# Refining a minibinder against a GIY-YIG domain protein

The target is a GIY-YIG domain-containing protein from Selenomonadaceae.

Target sequence: MNYAYLLACADDSLYAGWTNDLRRRLAAHNDGTGSKYTRARRPVKFVYAEAFSTKEEAQKREYEIKKMRRSERLSLVRAGERRADMAALLSHINTEDAEQRRILNDGKESHADGRRVQ

Starting binder sequence: EEEEKEIKLSPEERKKLEKELKKIVKSIYKDEGKGQSKRELRNAIYNIMYLIEKSGLSKKEAVRLFKKVASQ

The predicted pose of the binder on its target:
Amino acid sequence: MNYAYLLACADDSLYAGWTNDLRRRLAAHNDGTGSKYTRARRPVKFVYAEAFSTKEEAQKREYEIKKMRRSERLSLVRAGERRADMAALLSHINTEDAEQRRILNDGKESHADGRRVQ
Amino acid sequence: EEEEKEIKLSPEERKKLEKELKKIVKSIYKDEGKGQSKRELRNAIYNIMYLIEKSGLSKKEAVRLFKKVASQ
Repeated sequence: MNYAYLLACADDSLYAGWTNDLRRRLAAHNDGTGSKYTRARRPVKFVYAEAFSTKEEAQKREYEIKKMRRSERLSLVRAGERRADMAALLSHINTEDAEQRRILNDGKESHADGRRVQ
Repeated sequence: EEEEKEIKLSPEERKKLEKELKKIVKSIYKDEGKGQSKRELRNAIYNIMYLIEKSGLSKKEAVRLFKKVASQ
């Protein structure tokens, strides 16, 4: 499946994108390899996702969402929160990503003690 | 320990479940013709199938969740 999505960033901004793999894309954003915009505004989470059978449809929808004002993007987010299927999907993916980041941070804390001084 | 496991549907099982859910969509649109768009209900099918495969959602829970979406 292909998705057009919105992320909520740490500064409360709403980032629009598309992907063929929500799980991998969220991990990339939170790893700092997703985009310059989201790297500076981590952690991020999905707050909206729309499924399409083709890449071209998802990209067109992403373009439409990027033209929206913040108030219009928030309307999509609120409509998505009312859809039980989308709410369940995004909660699962967001919770899974946060758990994986917590596990990685525990490992990095072990290494960070000897790694570098600013 | 986690008791929950990812349920991986074979390509055949996936197609069968998708077909069952699409049949429910056709029934809803035949009777009402209002409410959720066909695209929104198709999206719900894909989201629910993802949850079955990745979060262990049961078929009974999936049908219940889909009916809730269709009534919204």

All structures and outcomes described here are computed predictions about the binding interface, not measurements.

## Design 1: Tyr50 to Met

Swapping binder Tyr50 to Met is predicted to be highly detrimental to binding relative to the running best, here the starting sequence. From the binder's second helix, the tyrosine lies against target Leu89 and Ile93, whereas the methionine variant has no reliable placement on the target. A flexible chain probably covers this hydrophobic patch less well than a broad ring. Tyr50 stays.

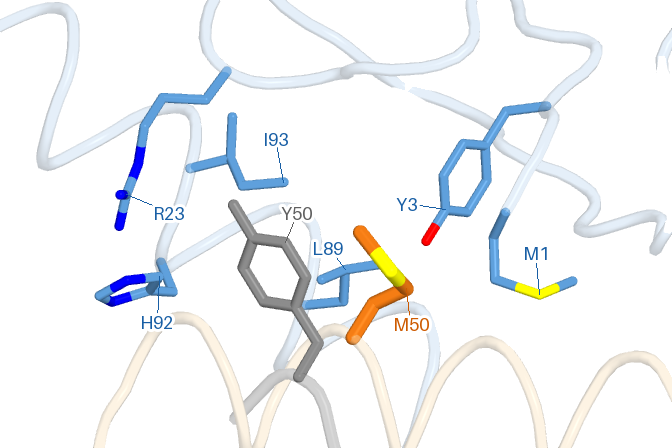
Tyr50 to Met, overlaid on the earlier pose, with the old side chain gray, the new one orange, and target residues including Leu89 and Ile93 blue. Dashes in these pictures mark polar contacts in a single prediction; the description keeps to bonds found in a majority of the models.

## Design 2: Tyr46 to Leu

In predicted binding, the Tyr46 to Leu variant is impaired. The tyrosine, also on the second helix, rests against target Met1, and with leucine the binder's position becomes uncertain. Leucine is hydrophobic but shorter and branched, so the site may need the reach or flat face of a ring. The swap is dropped.

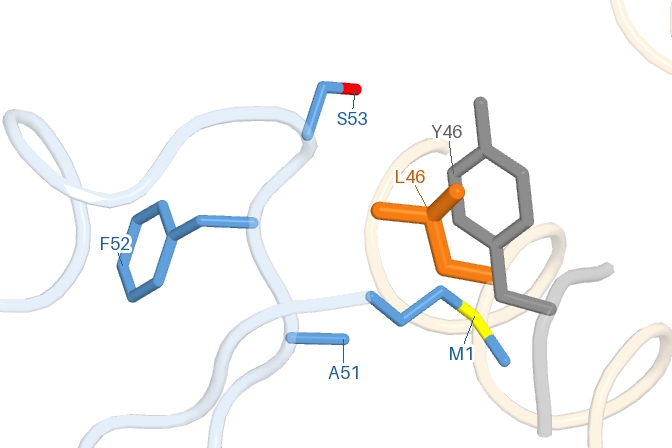
Tyr46 to Leu, with target Met1, Ala51, Phe52 and Ser53.

## Design 3: Asn47 to Val

The Asn47 to Val variant is expected to engage the target far less strongly than the running best does. This second-helix asparagine hydrogen-bonds to target Asp85 and touches target Leu89. Valine's side chain cannot form hydrogen bonds, which may explain why no convincing bound arrangement emerges. Asn47 is retained.

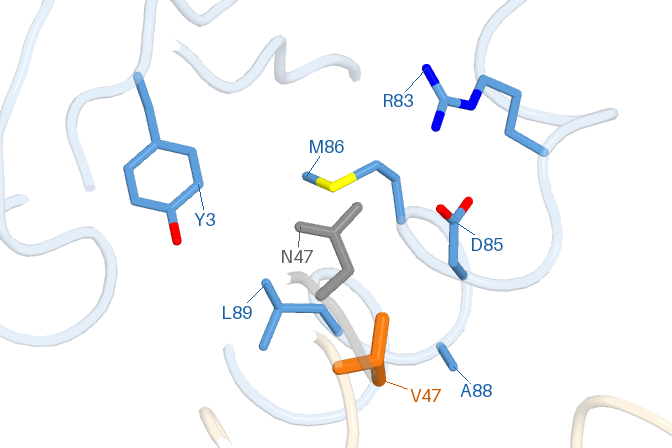
Asn47 to Val, with target residues including Tyr3, Asp85 and Leu89.

## Design 4: Lys34 to Ile

Introducing Lys34 to Ile is predicted to raise binding greatly, and this design becomes the running best. Position 34 lies in a binder loop, where neither residue makes lasting contact with the target.

The binder nevertheless shifts. Its Tyr46 now meets target Ala51, its Asn47 hydrogen-bonds to target Tyr3, and its Tyr50 reaches target Met1. Binder Lys54 also escapes the like charge of target Arg23. In exchange, binder Asn43 and Leu51 lose their packing against target Ala51 and Ala88, respectively. The gain seems indirect, perhaps arising from a changed loop shape.

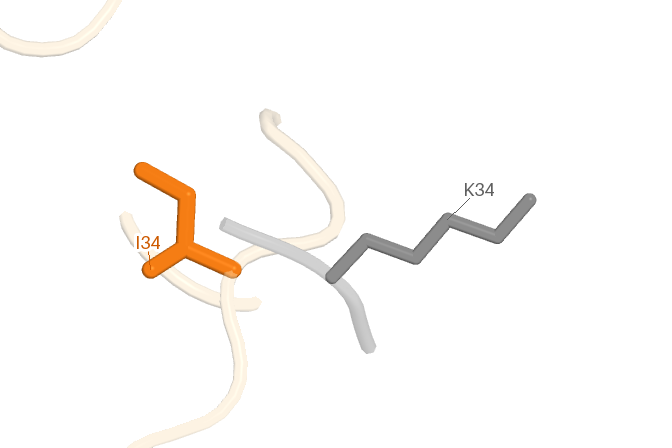
Lys34 to Ile, with the old binder overlaid on the new pose and no target residue near enough to draw.

## Design 5: Leu51 to Val

Leu51 to Val gives what is predicted to be a much poorer binder than the running best. The leucine extends from the second helix to target Leu89 and His92, and the valine variant cannot be placed with confidence. Valine is shorter and less suited to helices, so it may both leave a gap and unsettle the binding helix. Leu51 stays.

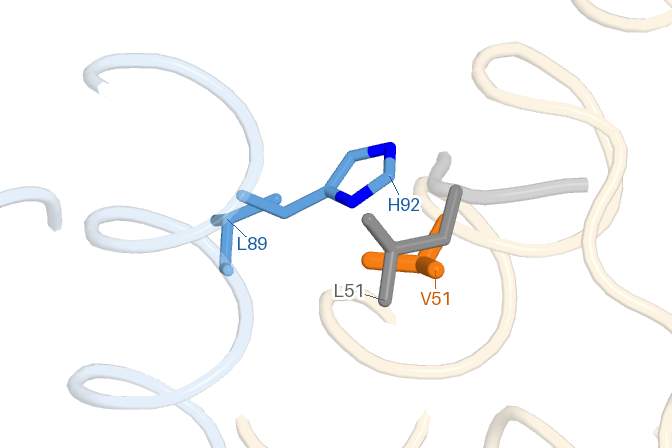
Leu51 to Val, with target Leu89 and His92.

## Design 6: Tyr46 to Ala

With Tyr46 to Ala, the binder's computed affinity falls sharply. Alanine still touches target Met1 but loses target Ala51, and the binder moves. Its Asn47 loses the hydrogen bond to target Tyr3, its Tyr50 leaves target Met1, and its Lys54 again approaches the positive target Arg23. Much of the rearrangement in design 4 is thus undone, suggesting that the ring helps hold that orientation. Tyr46 is kept.

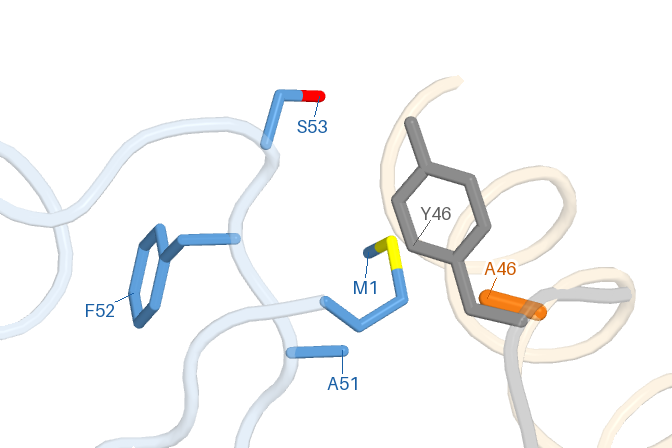
Tyr46 to Ala, with target Met1, Ala51, Phe52 and Ser53.

## Design 7: Arg39 to Leu

Arg39 to Leu is expected to be very harmful to binding relative to the running best. The variant has no dependable bound position. This second-helix arginine forms a salt bridge with target Glu50 in the starting design but has no persistent target contact in the running best, so direct contacts do not explain the loss. Arg39 remains.

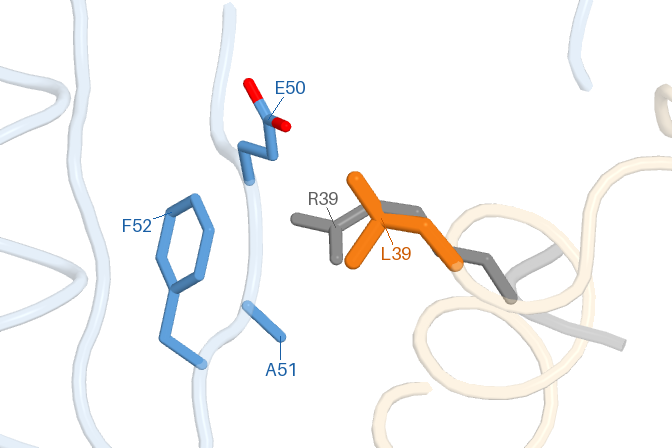
Arg39 to Leu, with target Glu50, Ala51 and Phe52.

## Design 8: Leu57 to Tyr

In modelled binding, the Leu57 to Tyr variant is severely impaired. The leucine, in a binder loop, leans on target His92, a contact that tyrosine fails to hold. Binder Asn43 regains packing with target Ala51, but binder Arg39 comes near the like charge of target Arg61. The larger, more polar ring may not fit where leucine does, and the swap is discarded.

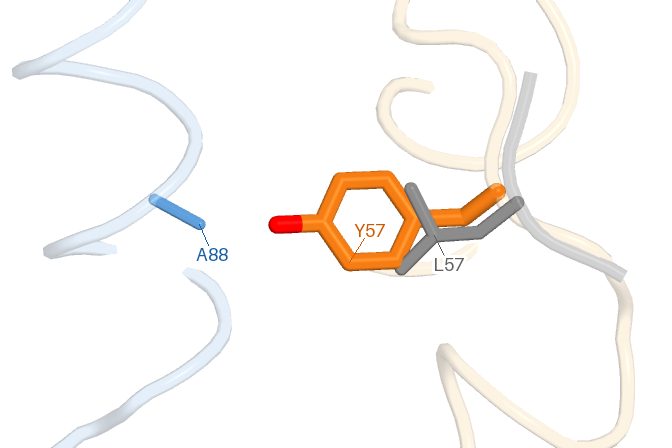
Leu57 to Tyr, with the old binder overlaid on the new pose and target Ala88 drawn.

## Design 9: Asn47 to Met

The Asn47 to Met variant is predicted to engage the target much more weakly than the running best does. The asparagine now hydrogen-bonds to target Tyr3 and Asp85 while nestling against target Asp85 and Leu89. With methionine, the complex is poorly defined. Since both a short and a long nonpolar replacement fare badly, the polar amide is probably what matters. Asn47 stays.

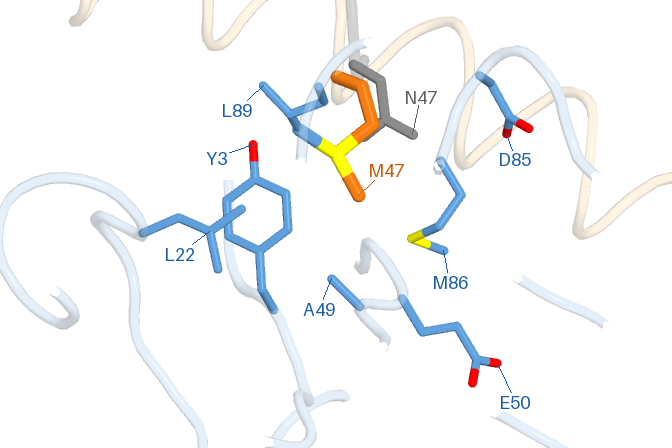
Asn47 to Met, with target residues including Tyr3, Asp85 and Leu89.

## Design 10: Asn43 to Gln

Introducing Asn43 to Gln is expected to raise binding, and the swap joins the running best. Both residues hydrogen-bond from the second helix to the backbone of target Ala51, but glutamine also presses against target Glu50, Ala51 and Arg83. Its extra methylene appears to add contact surface while preserving the amide chemistry. Binder Tyr50 meanwhile loses touch with target Met1.

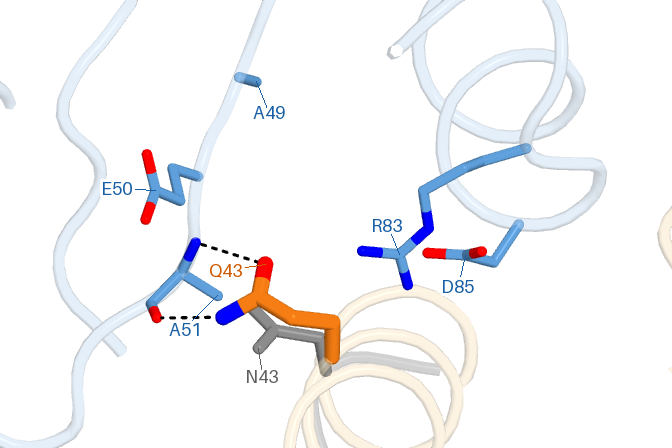
Asn43 to Gln, with target residues including Glu50, Ala51 and Arg83.

## Design 11: Leu57 to His

Leu57 to His yields a far poorer predicted binder than the running best. Histidine keeps the contact with target His92 and even adds a hydrogen bond to it, while binder Leu65 parts from target Ala88. These changes hardly account for so large a loss. Taken with the tyrosine result, it suggests that this loop position prefers an aliphatic side chain. Leu57 is retained.

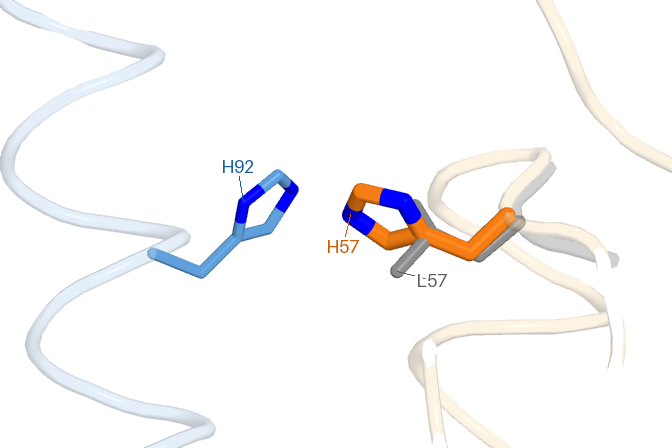
Leu57 to His, with target His92.

## Design 12: Tyr46 to Phe

With Tyr46 to Phe, predicted affinity stays about where it was. Phenylalanine covers target Met1 and Ala51 as tyrosine does, and binder Tyr50 regains target Met1. Given the losses with leucine and alanine, the aromatic ring seems important and its hydroxyl dispensable. The running best keeps tyrosine.

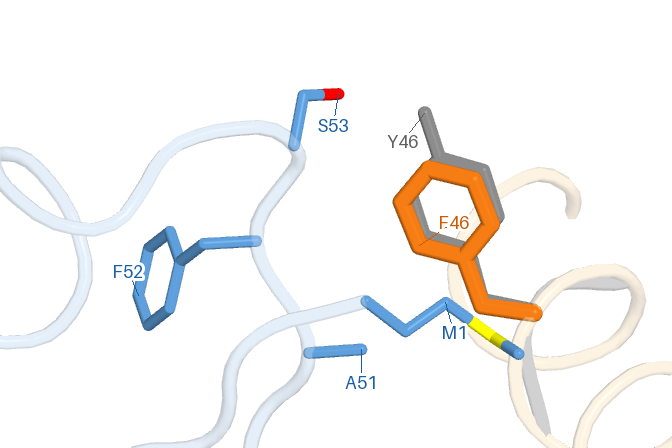
Tyr46 to Phe, with target Met1, Ala51, Phe52 and Ser53.

## Design 13: Tyr29 to His

Tyr29 to His is predicted to be strongly detrimental relative to the running best. This first-helix tyrosine only grazes target Asp85, and histidine makes no stable target contact. The binder shifts, so that its Leu51 meets target Ala88 while its Asn47 and Tyr50 both lose their hold on target Tyr3. Tyr29 may therefore help position the binding helix, and it stays.

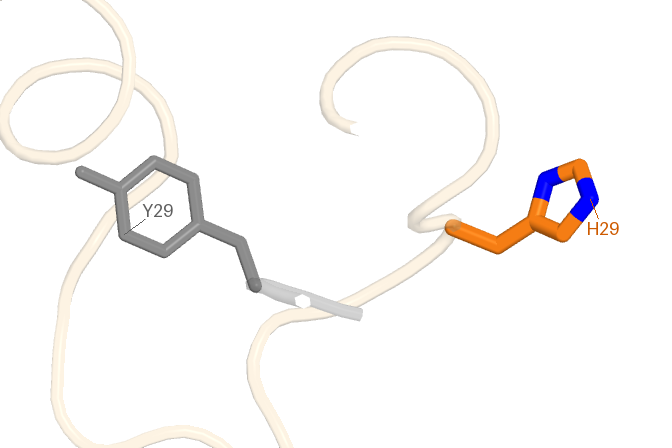
Tyr29 to His, with the old binder overlaid on the new pose and no target residue near enough to draw.

## Design 14: Ser55 to Glu, Lys67 to Arg and Val69 to Ala

In computed binding, the variant combining Ser55 to Glu, Lys67 to Arg and Val69 to Ala is improved, and all three swaps enter the running best.

On the second helix, serine only brushes target Arg23 and His92. The longer, negative glutamate forms a salt bridge with the former, hydrogen-bonds to the latter, and lies against both and target Ile93. Binder Lys54 gains a salt bridge with target Asp21, although binder Tyr50 gives up its hydrogen bonds to target Asp21 and the Arg23 backbone, along with its packing against that arginine.

On the third helix, position 67 has no regular target contact before or after, and Ala69 keeps valine's contact with target Ala84 but loses target Ala88. The new charge pairs are a plausible source of the gain, but no swap is tested alone, so none can take the credit.

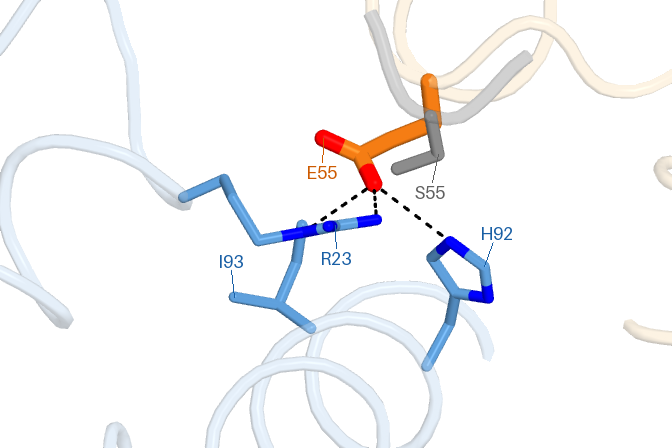
Ser55 to Glu, with target Arg23, His92 and Ile93.

## Design 15: Tyr50 to His

The Tyr50 to His variant is expected to engage the target less strongly than the running best does. Histidine still meets target Tyr3 and Leu89, but it loses tyrosine's packing against target Leu22 and the hydrogen bond to that residue's backbone. The salt bridge from binder Lys54 to target Asp21 also disappears. The smaller ring probably cannot span the site, and Tyr50 is kept.

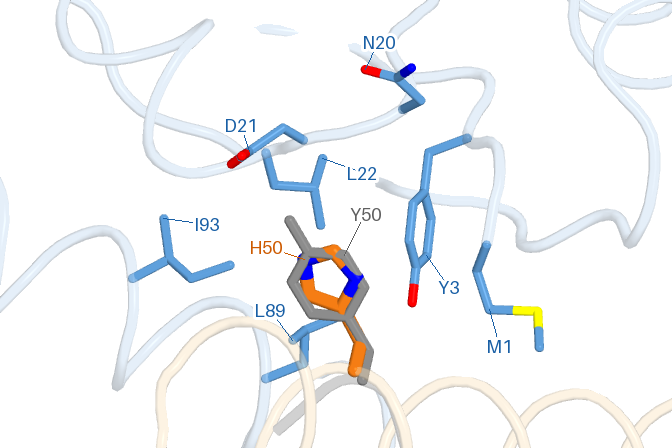
Tyr50 to His, with target residues including Tyr3, Asp21, Leu22 and Leu89.

## Design 16: Glu40 to Met

Introducing Glu40 to Met is predicted to leave binding roughly intact. This second-helix glutamate rests against target Arg83 and shares a backbone hydrogen bond with it, whereas methionine only skims it. Binder Asn47 gains packing with target Asp85. Either the changes offset each other or the lost contact contributes little. The running best keeps Glu40.

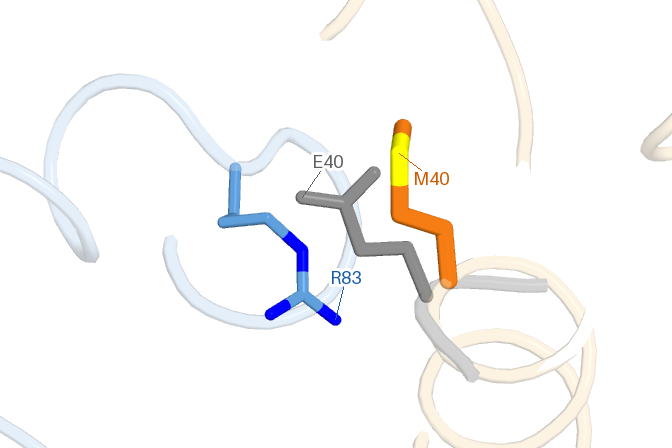
Glu40 to Met, with target Arg83.

## Design 17: Ala70 to Met

Ala70 to Met gives a binder predicted to be about on par with the running best. On the third helix, alanine scarcely reaches target Ala84, while methionine settles against it. Extra packing near the binder's end apparently adds little, and the swap is not carried forward.

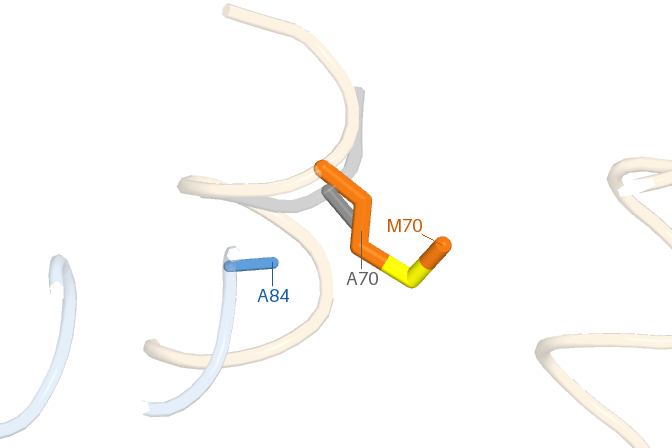
Ala70 to Met, with target Ala84.

## Design 18: Tyr50 to Phe, Lys54 to Pro and Phe66 to Leu

With Tyr50 to Phe, Lys54 to Pro and Phe66 to Leu, modelled affinity falls. Phe50 touches more of the target, adding Asp21, Arg23 and Ile93, but lacks the hydrogen bond to the target Leu22 backbone. Pro54 loses lysine's packing and salt bridge with target Asp21. On the third helix, Leu66 preserves the contacts with target Ala84 and Asp85.

Elsewhere, binder Glu55 loses its polar links to target Arg23 and His92, as does binder Glu40 to target Arg83. New contacts, including a hydrogen bond from binder Tyr29 to target Asp85, do not compensate. Proline may distort the second helix, but the swaps' effects cannot be separated, and none is kept.

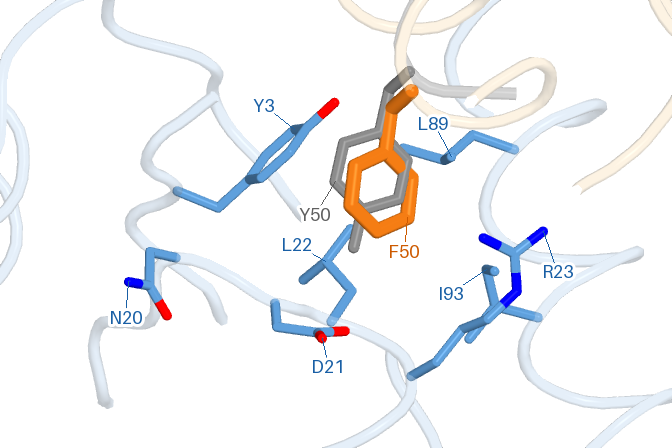
Tyr50 to Phe, with target residues including Tyr3, Leu22, Arg23, Leu89 and Ile93.

## The resulting binder

The best design overall is design 14, which carries Lys34 to Ile, Asn43 to Gln, Ser55 to Glu, Lys67 to Arg and Val69 to Ala. It is predicted to bind far better than the starting binder, and its interface is modelled with confidence.

Final binder sequence: EEEEKEIKLSPEERKKLEKELKKIVKSIYKDEGIGQSKRELRQAIYNIMYLIEKEGLSKKEAVRLFRKAASQ

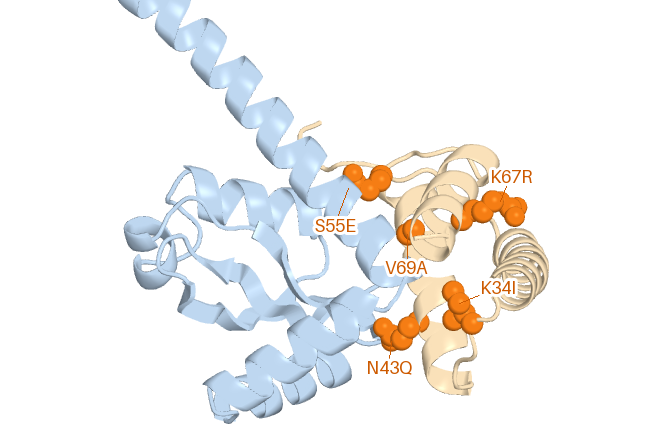
The whole final complex, with the target pale blue, the binder pale orange, and side chains that differ from the start as orange spheres.

## What this target wants from a binder

The predictions favor an interface carried by the binder's second helix. Position 46 needs an aromatic ring, tyrosine or phenylalanine, against target Met1 and Ala51. Position 47 needs a hydrogen-bonding side chain, here asparagine, for target Tyr3 and Asp85. Position 50 does best with tyrosine spanning target Tyr3, Leu22 and Leu89. Leucine suits both position 51, against target Leu89 and His92, and loop position 57, beside the same histidine.

Around this core, the predictions favor glutamine at 43, bonded to the target Ala51 backbone. Binder Lys54 and Glu55 complement the charges of target Asp21 and Arg23, although the evidence for them comes from combined swaps. Binder Ile34, Tyr29 and Arg39 matter despite little direct contact, whereas positions 40 and 70 accept methionine without clear gain.

The predictions argue against smaller or nonaromatic replacements for the rings at 46 and 50, apart from phenylalanine at 46. They also disfavor nonpolar residues at 47, valine at 51 and polar rings at 57, even when such a ring adds a hydrogen bond.